The target is a DUF2750 domain-containing protein from Bacteroidota.

Target sequence: MNQKEIENVVSLEPIERYKYFIKKVADWETFFTILDEDGEYVLSELDDYKLLPLWSAKEYAELCKIGGWEKYTIKELSLDDLEDEIMDFITERDCLINVFPIYDMTGFVVNLQEFTRDLNEELEKIQ

Starting nanobody, numbered sequentially rather than by an antibody scheme: EVQLVESGGGLVQAGGSLRLSCAASGFAFINFDLGWYRQAPGKQRVVVASISTGGGTTYPDSVKGRFTISRDNAKNTVYLQMNSLKPEDTAVYYCAKHGVFPRRRTHWGQGTQVTVSS

Predicted structure:
């Protein structure tokens, strides 16, 4: 992925980055999150909500390794990981999904039901 | 580890009723569609009921009006109420956890035998 593409995508509004994310993840069946030093998923907070960050590419997740997040590692996840592990985690922790945050700014915040519906709709188009 | 354990099968006279249960564990039950399938000797395993996360149900014509699927999310249990049973309903019945995304595998229980005598 080239620098011009990165600059164009990060300049999008959160809803447009979400649409980009959904298309990329449906196409590649791969997405990214971060782990802390103990190998646990990292959650941020917005008001009273816990947020799990997701990105469509490693390069975008790297942009968020600031403000104490520099030590965290980026983890690549598949649709199998989403179905087998991440959906359970989101439900157990009662958290929301923060799709494509950039730097210290929140991305598009969505619940699991809406997220899986949107991703499934895109996956069905590709079939 | 995904586990699905069926119970409630047995021998029943034609025209009778039977209620199957499936205890689920090892996954967040509320997030998945569930189903009941059956397999008669020498035949393929086929769906007889499906229930979505939102509670919507579907049935093939062969059992519509006679079979009812339901789910209890608090107990992680899915049920199949079978009424007006026919000898043609004789089969091993399997509980199923459907994949959320396309091309993802279905997980099956061990099955429970239902035999309908005339």
């Amino acid at each position: 992925m080239n620098q011009k593409e990165i600059e164009n995508v990060v300049s999008l509004e959160p809803i447009e980055r979400y649409k980009y994310f959904i298309k990329k993840v449906a196409d590649w069946e791969t997405f990214f999150t971060i782990l802390d030093e103990d190998g646990e998923y990292v959650l941020s907070e917005l008001d009273d909500y816990k947020l799990l960050p997701l990105w469509s590419a490693k390069e975008y997740a790297e942009l968020c390794k600031i403000g104490g997040w520099e030590k965290y590692t980026i983890k690549e996840l598949s649709l199998d990981d989403l179905e087998d592990e991440i959906m359970d985690f989101i439900t157990e922790r009662d958290c929301l999904i923060n799709v494509f945050p950039i730097y210290d700014m929140t991305g598009f915040v969505v619940n699991l039901q809406e997220f899986t519906r949107d991703l499934n709709e895109e996956l069905e188009k590709i079939q | 580890e995904v586990q699905l354990v069926e119970s409630g099968g047995g021998l029943v006279q034609a025209g009778g009723s039977l209620r199957l249960s499936c205890a689920a564990s090892g996954f967040a039950f509320i997030n998945f569609d569930l189903g009941w399938y059956r397999q008669a000797p020498g035949k393929q395993r086929v769906v007889v009921a499906s229930i979505s996360t939102g509670g919507g149900t579907t049935y093939p014509d062969s059992v519509k009006g006679r079979f009812t699927i339901s789910r209890d999310n608090a107990k992680n249990t899915v049920y199949l109420q079978m009424n007006s049973l026919k000898p043609e309903d004789t089969a091993v019945y399997y509980c199923a956890k459907h994949g959320v995304f396309p091309r993802r595998r279905t997980h099956w229980g061990q099955g429970t035998q239902v035999t309908v005598s005339s």

All structures and binding effects described here are predicted by computation, and none has been measured in a laboratory.

Trial 1 makes the mutations G99A/V100A/R103I in the nanobody's CDR3 loop. The model suggests that they leave affinity for the target far lower than before. In the starting design, Gly99 only grazes target Glu83. Val100 rests against the target's Glu83 and Met87 and hydrogen-bonds through its backbone to Glu83 and Asn120, while Arg103 forms a salt bridge with target Glu29. The variant cannot be placed reliably on the target, so we cannot tell whether the smaller side chain, the lost charge or the replaced glycine matters most. The starting design is kept.

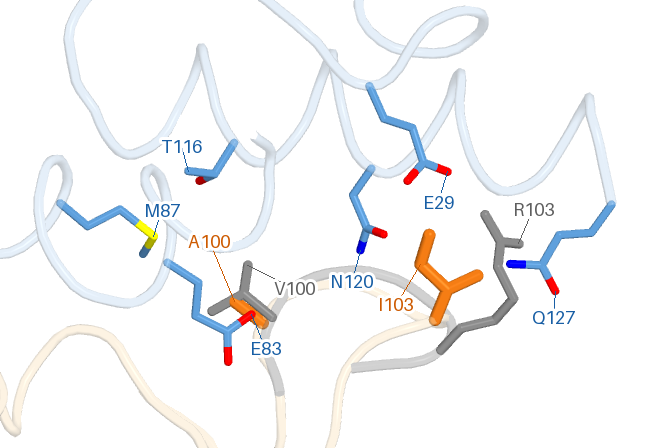
V100A and R103I near target Glu29, Glu83, Met87 and Asn120, with old side chains in gray, new ones in orange and target residues in blue. The close-ups each come from a single predicted structure, whose polar contacts are dashed; only those that persist from model to model count as bonds in the text.

Trial 2 tests G99P alone. Against the target, this variant is predicted to perform better than the starting design. Proline makes the same marginal contact with target Glu83 as glycine, so the contacts do not explain the gain. Proline restricts the backbone, and one plausible inference is that it holds CDR3 closer to its bound shape. G99P is carried forward.

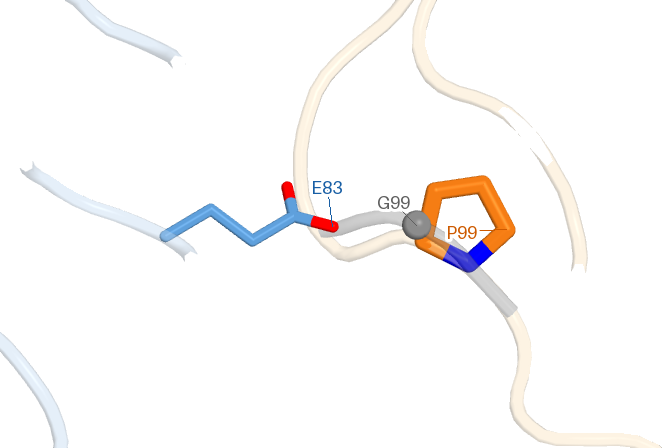
G99P beside target Glu83.

Trial 3 introduces I30P in CDR1, a substitution predicted to reduce affinity. Ile30 lightly brushes target Thr91, whereas proline has no lasting contact, and the binder's Arg104 also stops packing against target Glu83. Proline lacks a backbone NH and allows few conformations, which may suit this stretch of CDR1 poorly. Ile30 stays.

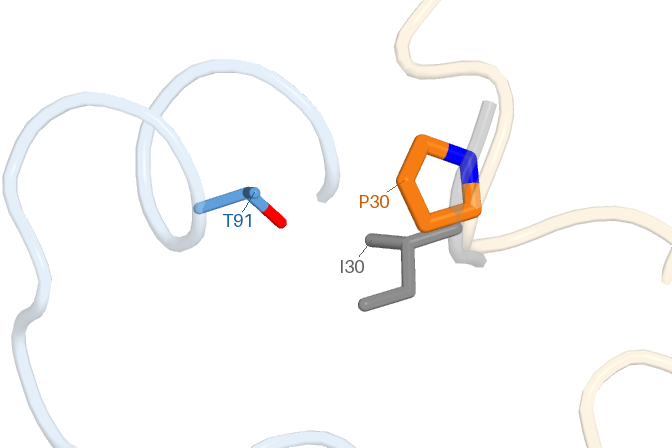
I30P beside target Thr91.

Trial 4 is F32K, also in CDR1. Once it is in the sequence, affinity is expected to be much lower. Phe32 lies against target Glu83, while lysine instead forms a salt bridge with target Asp88. The binder's Lys97 gains another with Glu83, but its Asn31 and Arg104 lose their packing against target Met87 and Glu83, respectively. Exposed charge pairs compete with water, and here they apparently fail to repay the lost packing. The mutation is dropped.

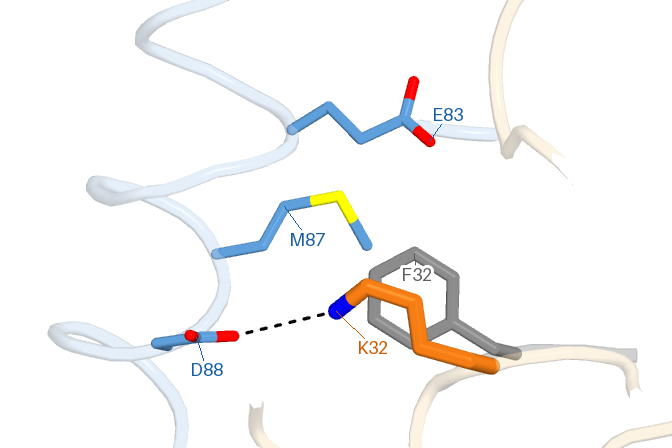
F32K with target Glu83, Met87 and Asp88.

Trial 5 combines CDR2 and CDR3 mutations, T53I/F101L. The model suggests that the pair lowers affinity. Position 53 goes from no persistent contact to a faint one with target Gln113. Phe101 reaches the target's Leu82, Glu83, Thr116, Leu119, Asn120 and Leu123. Leucine keeps the backbone hydrogen bond to Glu83 but packs only against target Leu79 and Leu82. Although the binder's Pro102 gains contact with target Glu124, the reduced coverage may be costly in this setting. The two effects are not separated, and neither mutation is kept.

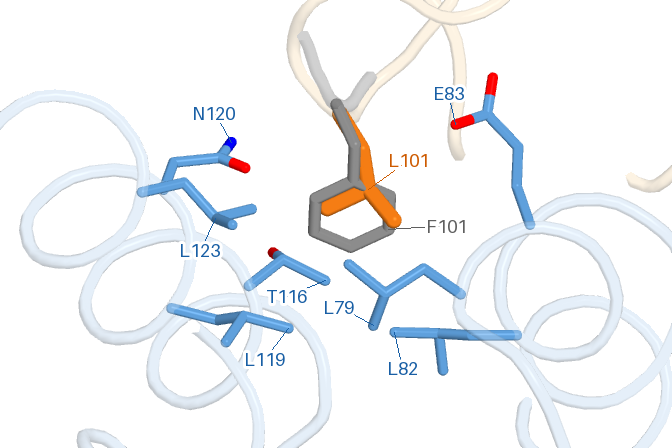
F101L among target Leu79, Leu82, Glu83, Thr116, Leu119, Asn120 and Leu123.

Trial 6 tests N31D/V100Y, a variant computed to perform worse than the best design so far. Asp31 still touches target Met87 but lacks the hydrogen bond from Asn31 to target Thr91. Tyr100 packs against and hydrogen-bonds to target Thr116, giving up valine's contact with Met87 and its backbone bond to Asn120. Other contacts appear, but the binder's Ala28 loses its backbone bond to target Asp88, and Arg103 its salt bridge to target Glu29. Such widespread changes suggest that the loops sit differently. Both mutations are discarded.

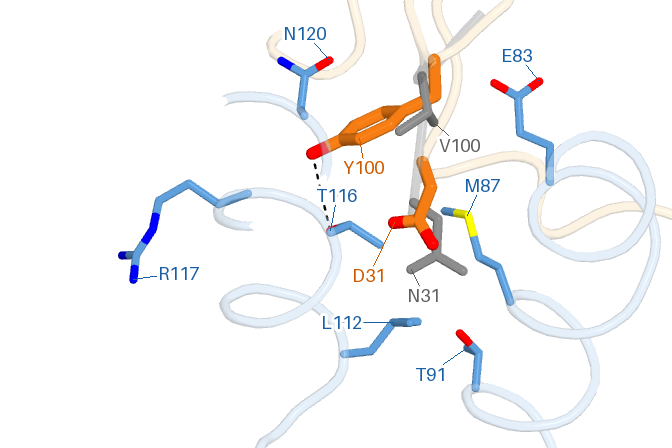
V100Y and N31D near target Glu83, Met87, Thr91, Thr116 and Asn120.

Trial 7 makes the single substitution N31E, which reduces predicted affinity. Like aspartate, glutamate keeps contact with target Met87 and loses the hydrogen bond to Thr91. The binder's Ala28 again loses its backbone bond to target Asp88 and its packing against Thr91. A likely reason is that a carboxylate cannot donate a hydrogen bond as an amide can, and it also brings negative charge to an acidic helix. Asn31 is retained.

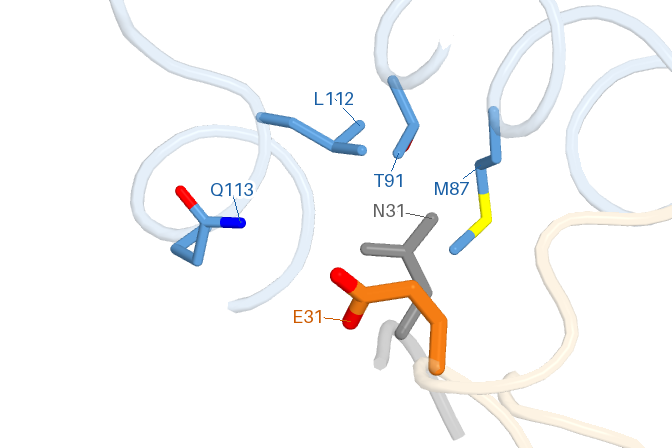
N31E with target Met87, Thr91, Leu112 and Gln113.

Trial 8 introduces F27L/N31D/R104K. With these in place, affinity is expected to fall sharply. Beforehand, Phe27 skims target Asp88, Asn31 bonds to target Thr91, and Arg104 forms salt bridges with both Glu29 and Asp80 of the target. No dependable bound structure emerges for the variant. Lysine keeps the charge but may not span two carboxylates as arginine's broad guanidinium group does, though the other mutations could share the blame. All are dropped.

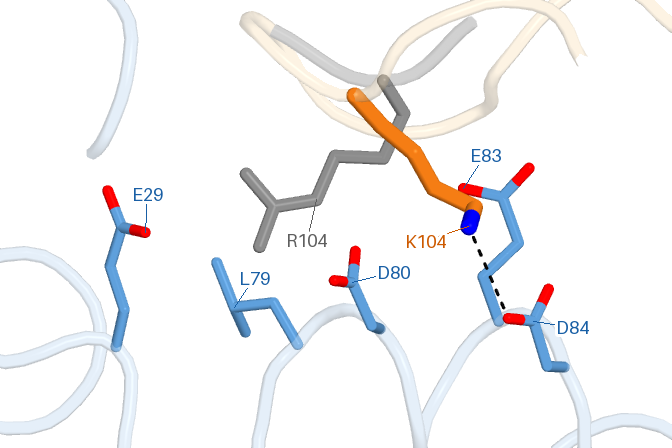
R104K with target Glu29, Leu79, Asp80, Glu83 and Asp84.

Trial 9 is F32Y/F101R/P102H. According to the model, it leaves affinity far lower than before. The replaced residues all supply packing: Phe32 against target Glu83, Phe101 in the target's leucine-rich patch, and Pro102 against target Leu123. The variant's placement is too uncertain to reveal new contacts. Burying a charged arginine among leucines is a plausible problem, but this trial does not isolate it. The G99P design remains the best so far.

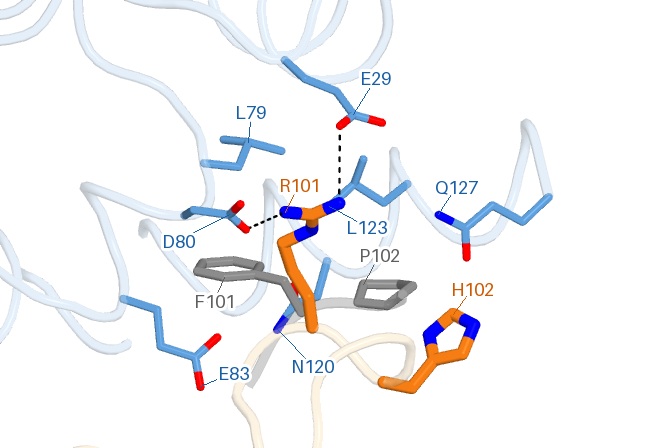
F101R and P102H near target Leu79, Glu83, Asn120 and Leu123.

Trial 10 tests N31T/R104N, and the variant is predicted to perform far worse than the best design so far. Asn31 had engaged target Met87 and Thr91, and Arg104 had paired with target Glu29 and Asp80. The model finds no convincing arrangement for their replacements. A short, neutral asparagine cannot form those salt bridges, which may account for part of the loss. Neither mutation is kept.

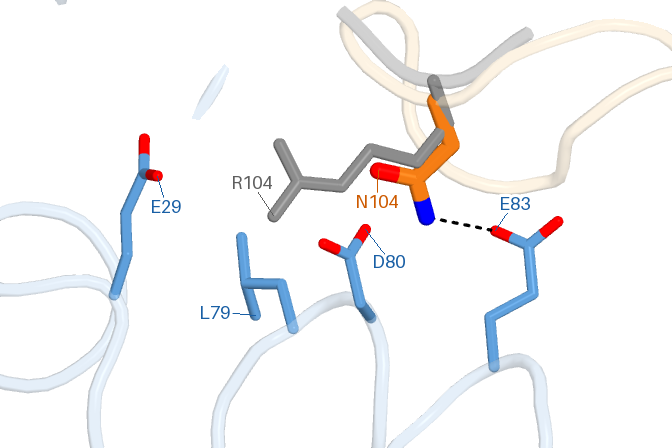
R104N with target Glu29, Leu79, Asp80 and Glu83.

Trial 11 makes two CDR1 substitutions, A28V/F32Y, which together enhance predicted affinity. Val28 preserves alanine's backbone bond to target Asp88 and its packing against Asp88 and Thr91, and now also reaches Glu92. Where Phe32 simply leaned on target Glu83, Tyr32 hydrogen-bonds to that residue's backbone and both bonds to and packs against Asp88. The binder's Asn31 gains a hydrogen bond to Asp88 too. Both mutations extend an existing side chain without adding charge, which seems to suit this helix, although neither can be credited alone. Both are carried forward with G99P.

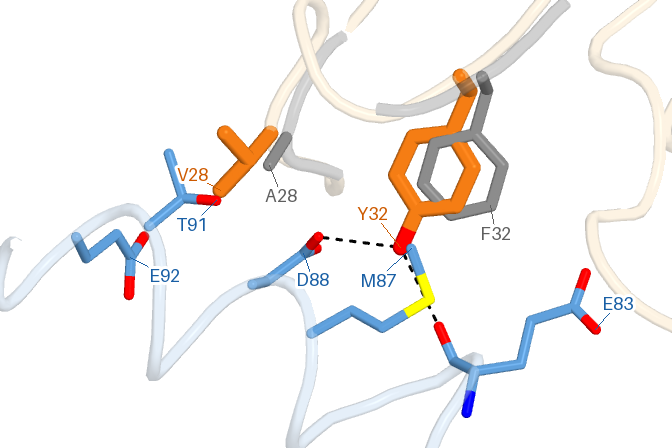
A28V and F32Y with target Glu83, Met87, Asp88, Thr91 and Glu92.

Trial 12 introduces G56S/F101L/P102L. Once these are in the sequence, affinity is expected to be higher. Position 56, in CDR2, has no stable target contact before or after. Leu101 covers less than phenylalanine, retaining target Leu79, Leu82 and Thr116 and the backbone bond to Glu83. Pro102 touched only target Leu123, but Leu102 packs against Asn120, Leu123 and Glu124 and makes a backbone hydrogen bond to Asn120. The binder's Arg103 trades its salt bridge with target Glu29 for a bond to the backbone of target Leu123.

Recall that F101L was part of a predicted loss in trial 5. Here Leu102, with a larger side chain and a free backbone NH, may take over surface that Leu101 leaves uncovered. That remains an inference, since other positions differ as well. All three mutations are carried forward.

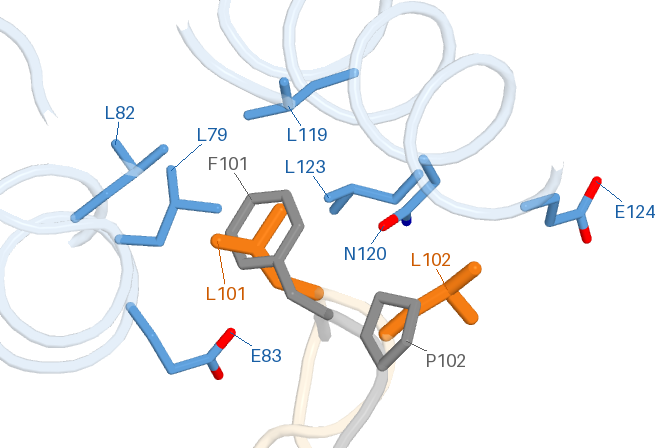
F101L and P102L among target Leu79, Leu82, Glu83, Asn120, Leu123 and Glu124.

Trial 13 tests R104Y alone. The model suggests that it leaves affinity much lower. Tyrosine hydrogen-bonds to target Asp80 and packs against Asp80 and Glu83, but arginine's salt bridges to Glu29 and Asp80 are gone. Nearby, the binder's Leu101 loses target Thr116, and Arg103 loses its bond to target Leu123. This single mutation shows the importance of Arg104 in the model, and suggests that a neutral hydrogen bond is a poor substitute at this acidic site. Arg104 stays.

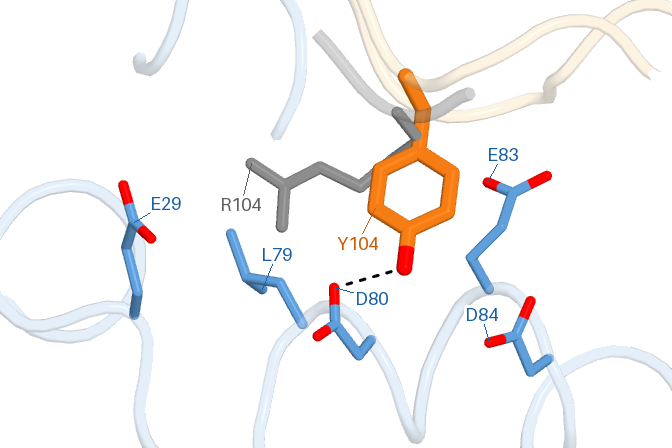
R104Y with target Glu29, Leu79, Asp80, Glu83 and Asp84.

Trial 14 is K97R, at the base of CDR3. The variant is computed to perform far worse than the best design so far. Lys97 scarcely meets target Glu83, whereas arginine forms a salt bridge with target Asp84, and the binder's Arg104 gains packing against target Leu79. These contacts do not explain the loss, a reminder that an added salt bridge need not improve a design. Lys97 is retained.

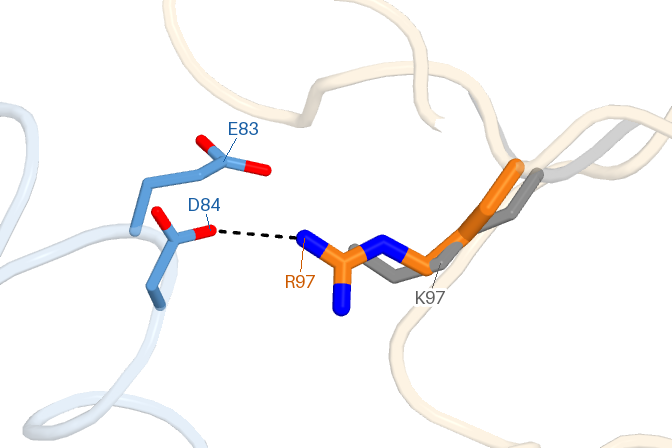
K97R with target Glu83 and Asp84.

Trial 15 makes the substitutions N31V/R103K, which reduce modelled affinity. By now Asn31 hydrogen-bonds to target Asp88, Thr91 and the backbone of Met87. Valine has no polar side-chain group and keeps only the packing against Thr91. Lys103 rests against target Gln127 in place of arginine's bond to the Leu123 backbone. Lost hydrogen bonds at either position could explain the result, and both mutations are dropped.

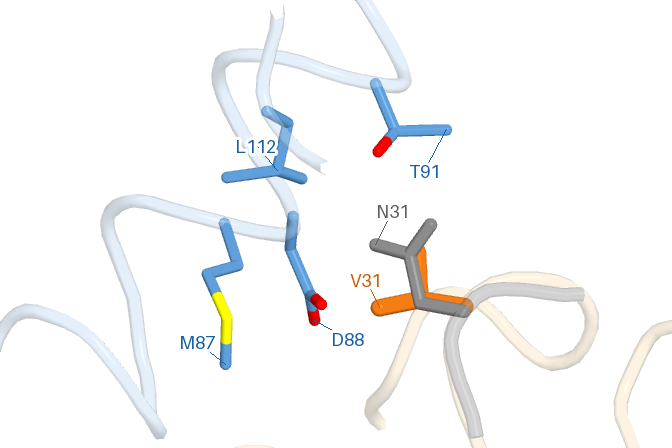
N31V with target Met87, Asp88, Thr91 and Leu112.

Trial 16 introduces N31L/Y32T/R103L. With these in the sequence, affinity is expected to be far lower. Leu31 abandons asparagine's hydrogen bonds and lies against target Leu112 and Gln113. Thr32 holds none of tyrosine's contacts, and Leu103 touches target Gln127 instead of bonding to Leu123. The binder's Val28 also loses target Asp88 and Glu92 while gaining Met87. CDR1 appears to have slipped from its anchor around Asp88, though no single mutation can be blamed. None is kept.

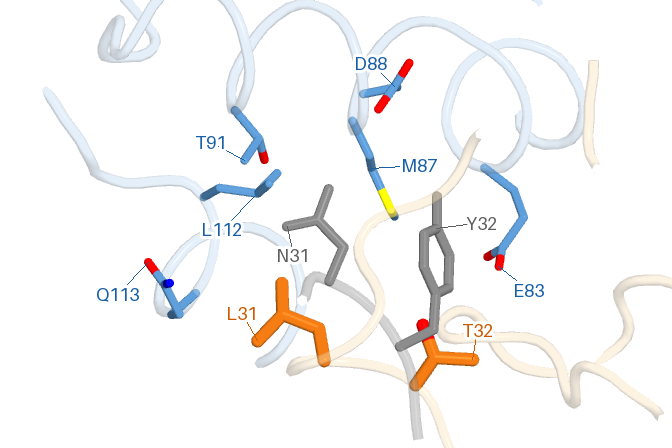
N31L and Y32T near target Glu83, Met87, Asp88, Thr91, Leu112 and Gln113.

Trial 17 is L101H/R104H. The model puts its affinity far below that of the best design so far. Leu101 had nestled against target Leu79, Leu82 and Thr116, and Arg104 had bridged target Glu29 and Asp80. There is no trustworthy complex for the variant. Histidine is more polar than leucine and, unlike arginine, mostly uncharged at neutral pH, so it may suit neither site. Both mutations are discarded.

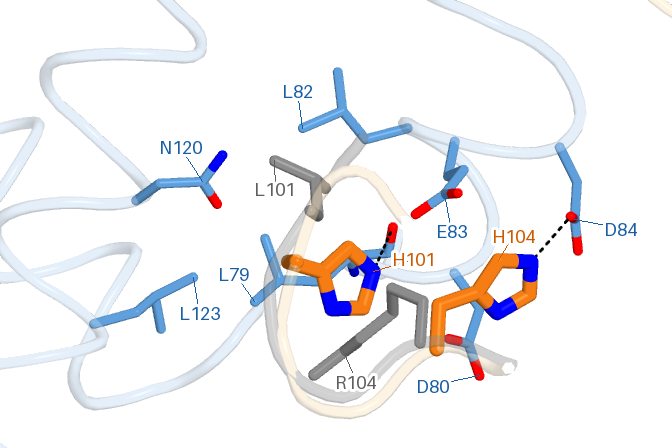
L101H and R104H near target Leu79, Asp80, Leu82 and Glu83.

Trial 18 tests P99N/L101Y/R103L, a variant predicted to perform far worse than the best design so far. It replaces the proline beside target Glu83, the leucine facing target Leu79 and Leu82, and the arginine bonded to target Leu123. Its bound position is unresolved. A looser loop, a hydroxyl in a nonpolar patch and a missing hydrogen bond are all possible causes. The mutations are not adopted.

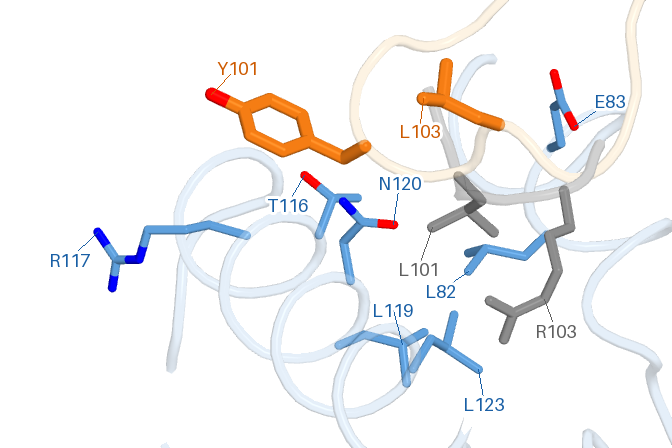
L101Y and R103L near target Leu82, Glu83, Thr116, Leu119, Asn120 and Leu123.

The best design overall comes from trial 12. It carries A28V/F32Y/G56S/G99P/F101L/P102L, has a confidently modelled interface, and is predicted to bind far better than the starting nanobody.

Final sequence: EVQLVESGGGLVQAGGSLRLSCAASGFVFINYDLGWYRQAPGKQRVVVASISTGGSTTYPDSVKGRFTISRDNAKNTVYLQMNSLKPEDTAVYYCAKHPVLLRRRTHWGQGTQVTVSS

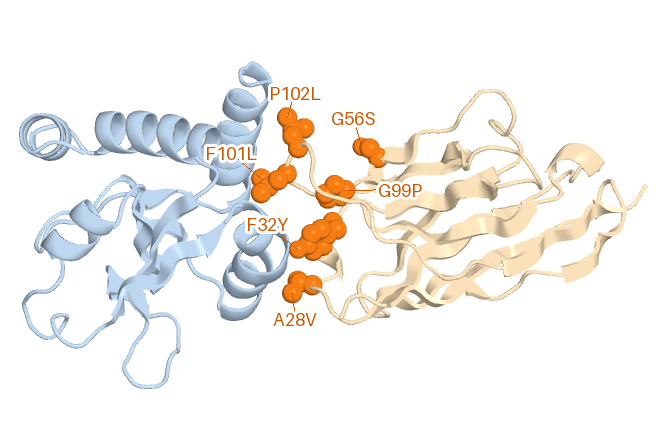
The whole final complex, with the target in pale blue, the binder in pale orange and side chains that differ from the start as orange spheres.

The predictions favor a binder that grips the target's helices with CDR1 and CDR3. In CDR1, they favor a small nonpolar valine at 28, an amide at 31 and tyrosine at 32, which together pack and hydrogen-bond around target Met87, Asp88 and Thr91. In CDR3, they favor proline at 99, probably for loop shape, followed by nonpolar side chains at 100 to 102. These cover target Leu79, Leu82, Met87, Thr116 and Leu123 while their backbone bonds to Glu83 and Asn120. Arginine is favored at binder position 104, where it pairs with target Glu29 and Asp80. The case for the binder's Arg103 is less firm, since it is only ever changed alongside other residues.

The predictions argue against replacing the binder's Asn31 or Arg104, and against proline at 30, lysine at 32 or arginine at 97. Charged or polar side chains at 101 also fare poorly, though they are tested only in combinations. Acidic as this surface is, extra salt bridges are no dependable route to higher predicted affinity, and the favored designs preserve nonpolar packing and hydrogen bonds alongside the salt bridges of Arg104.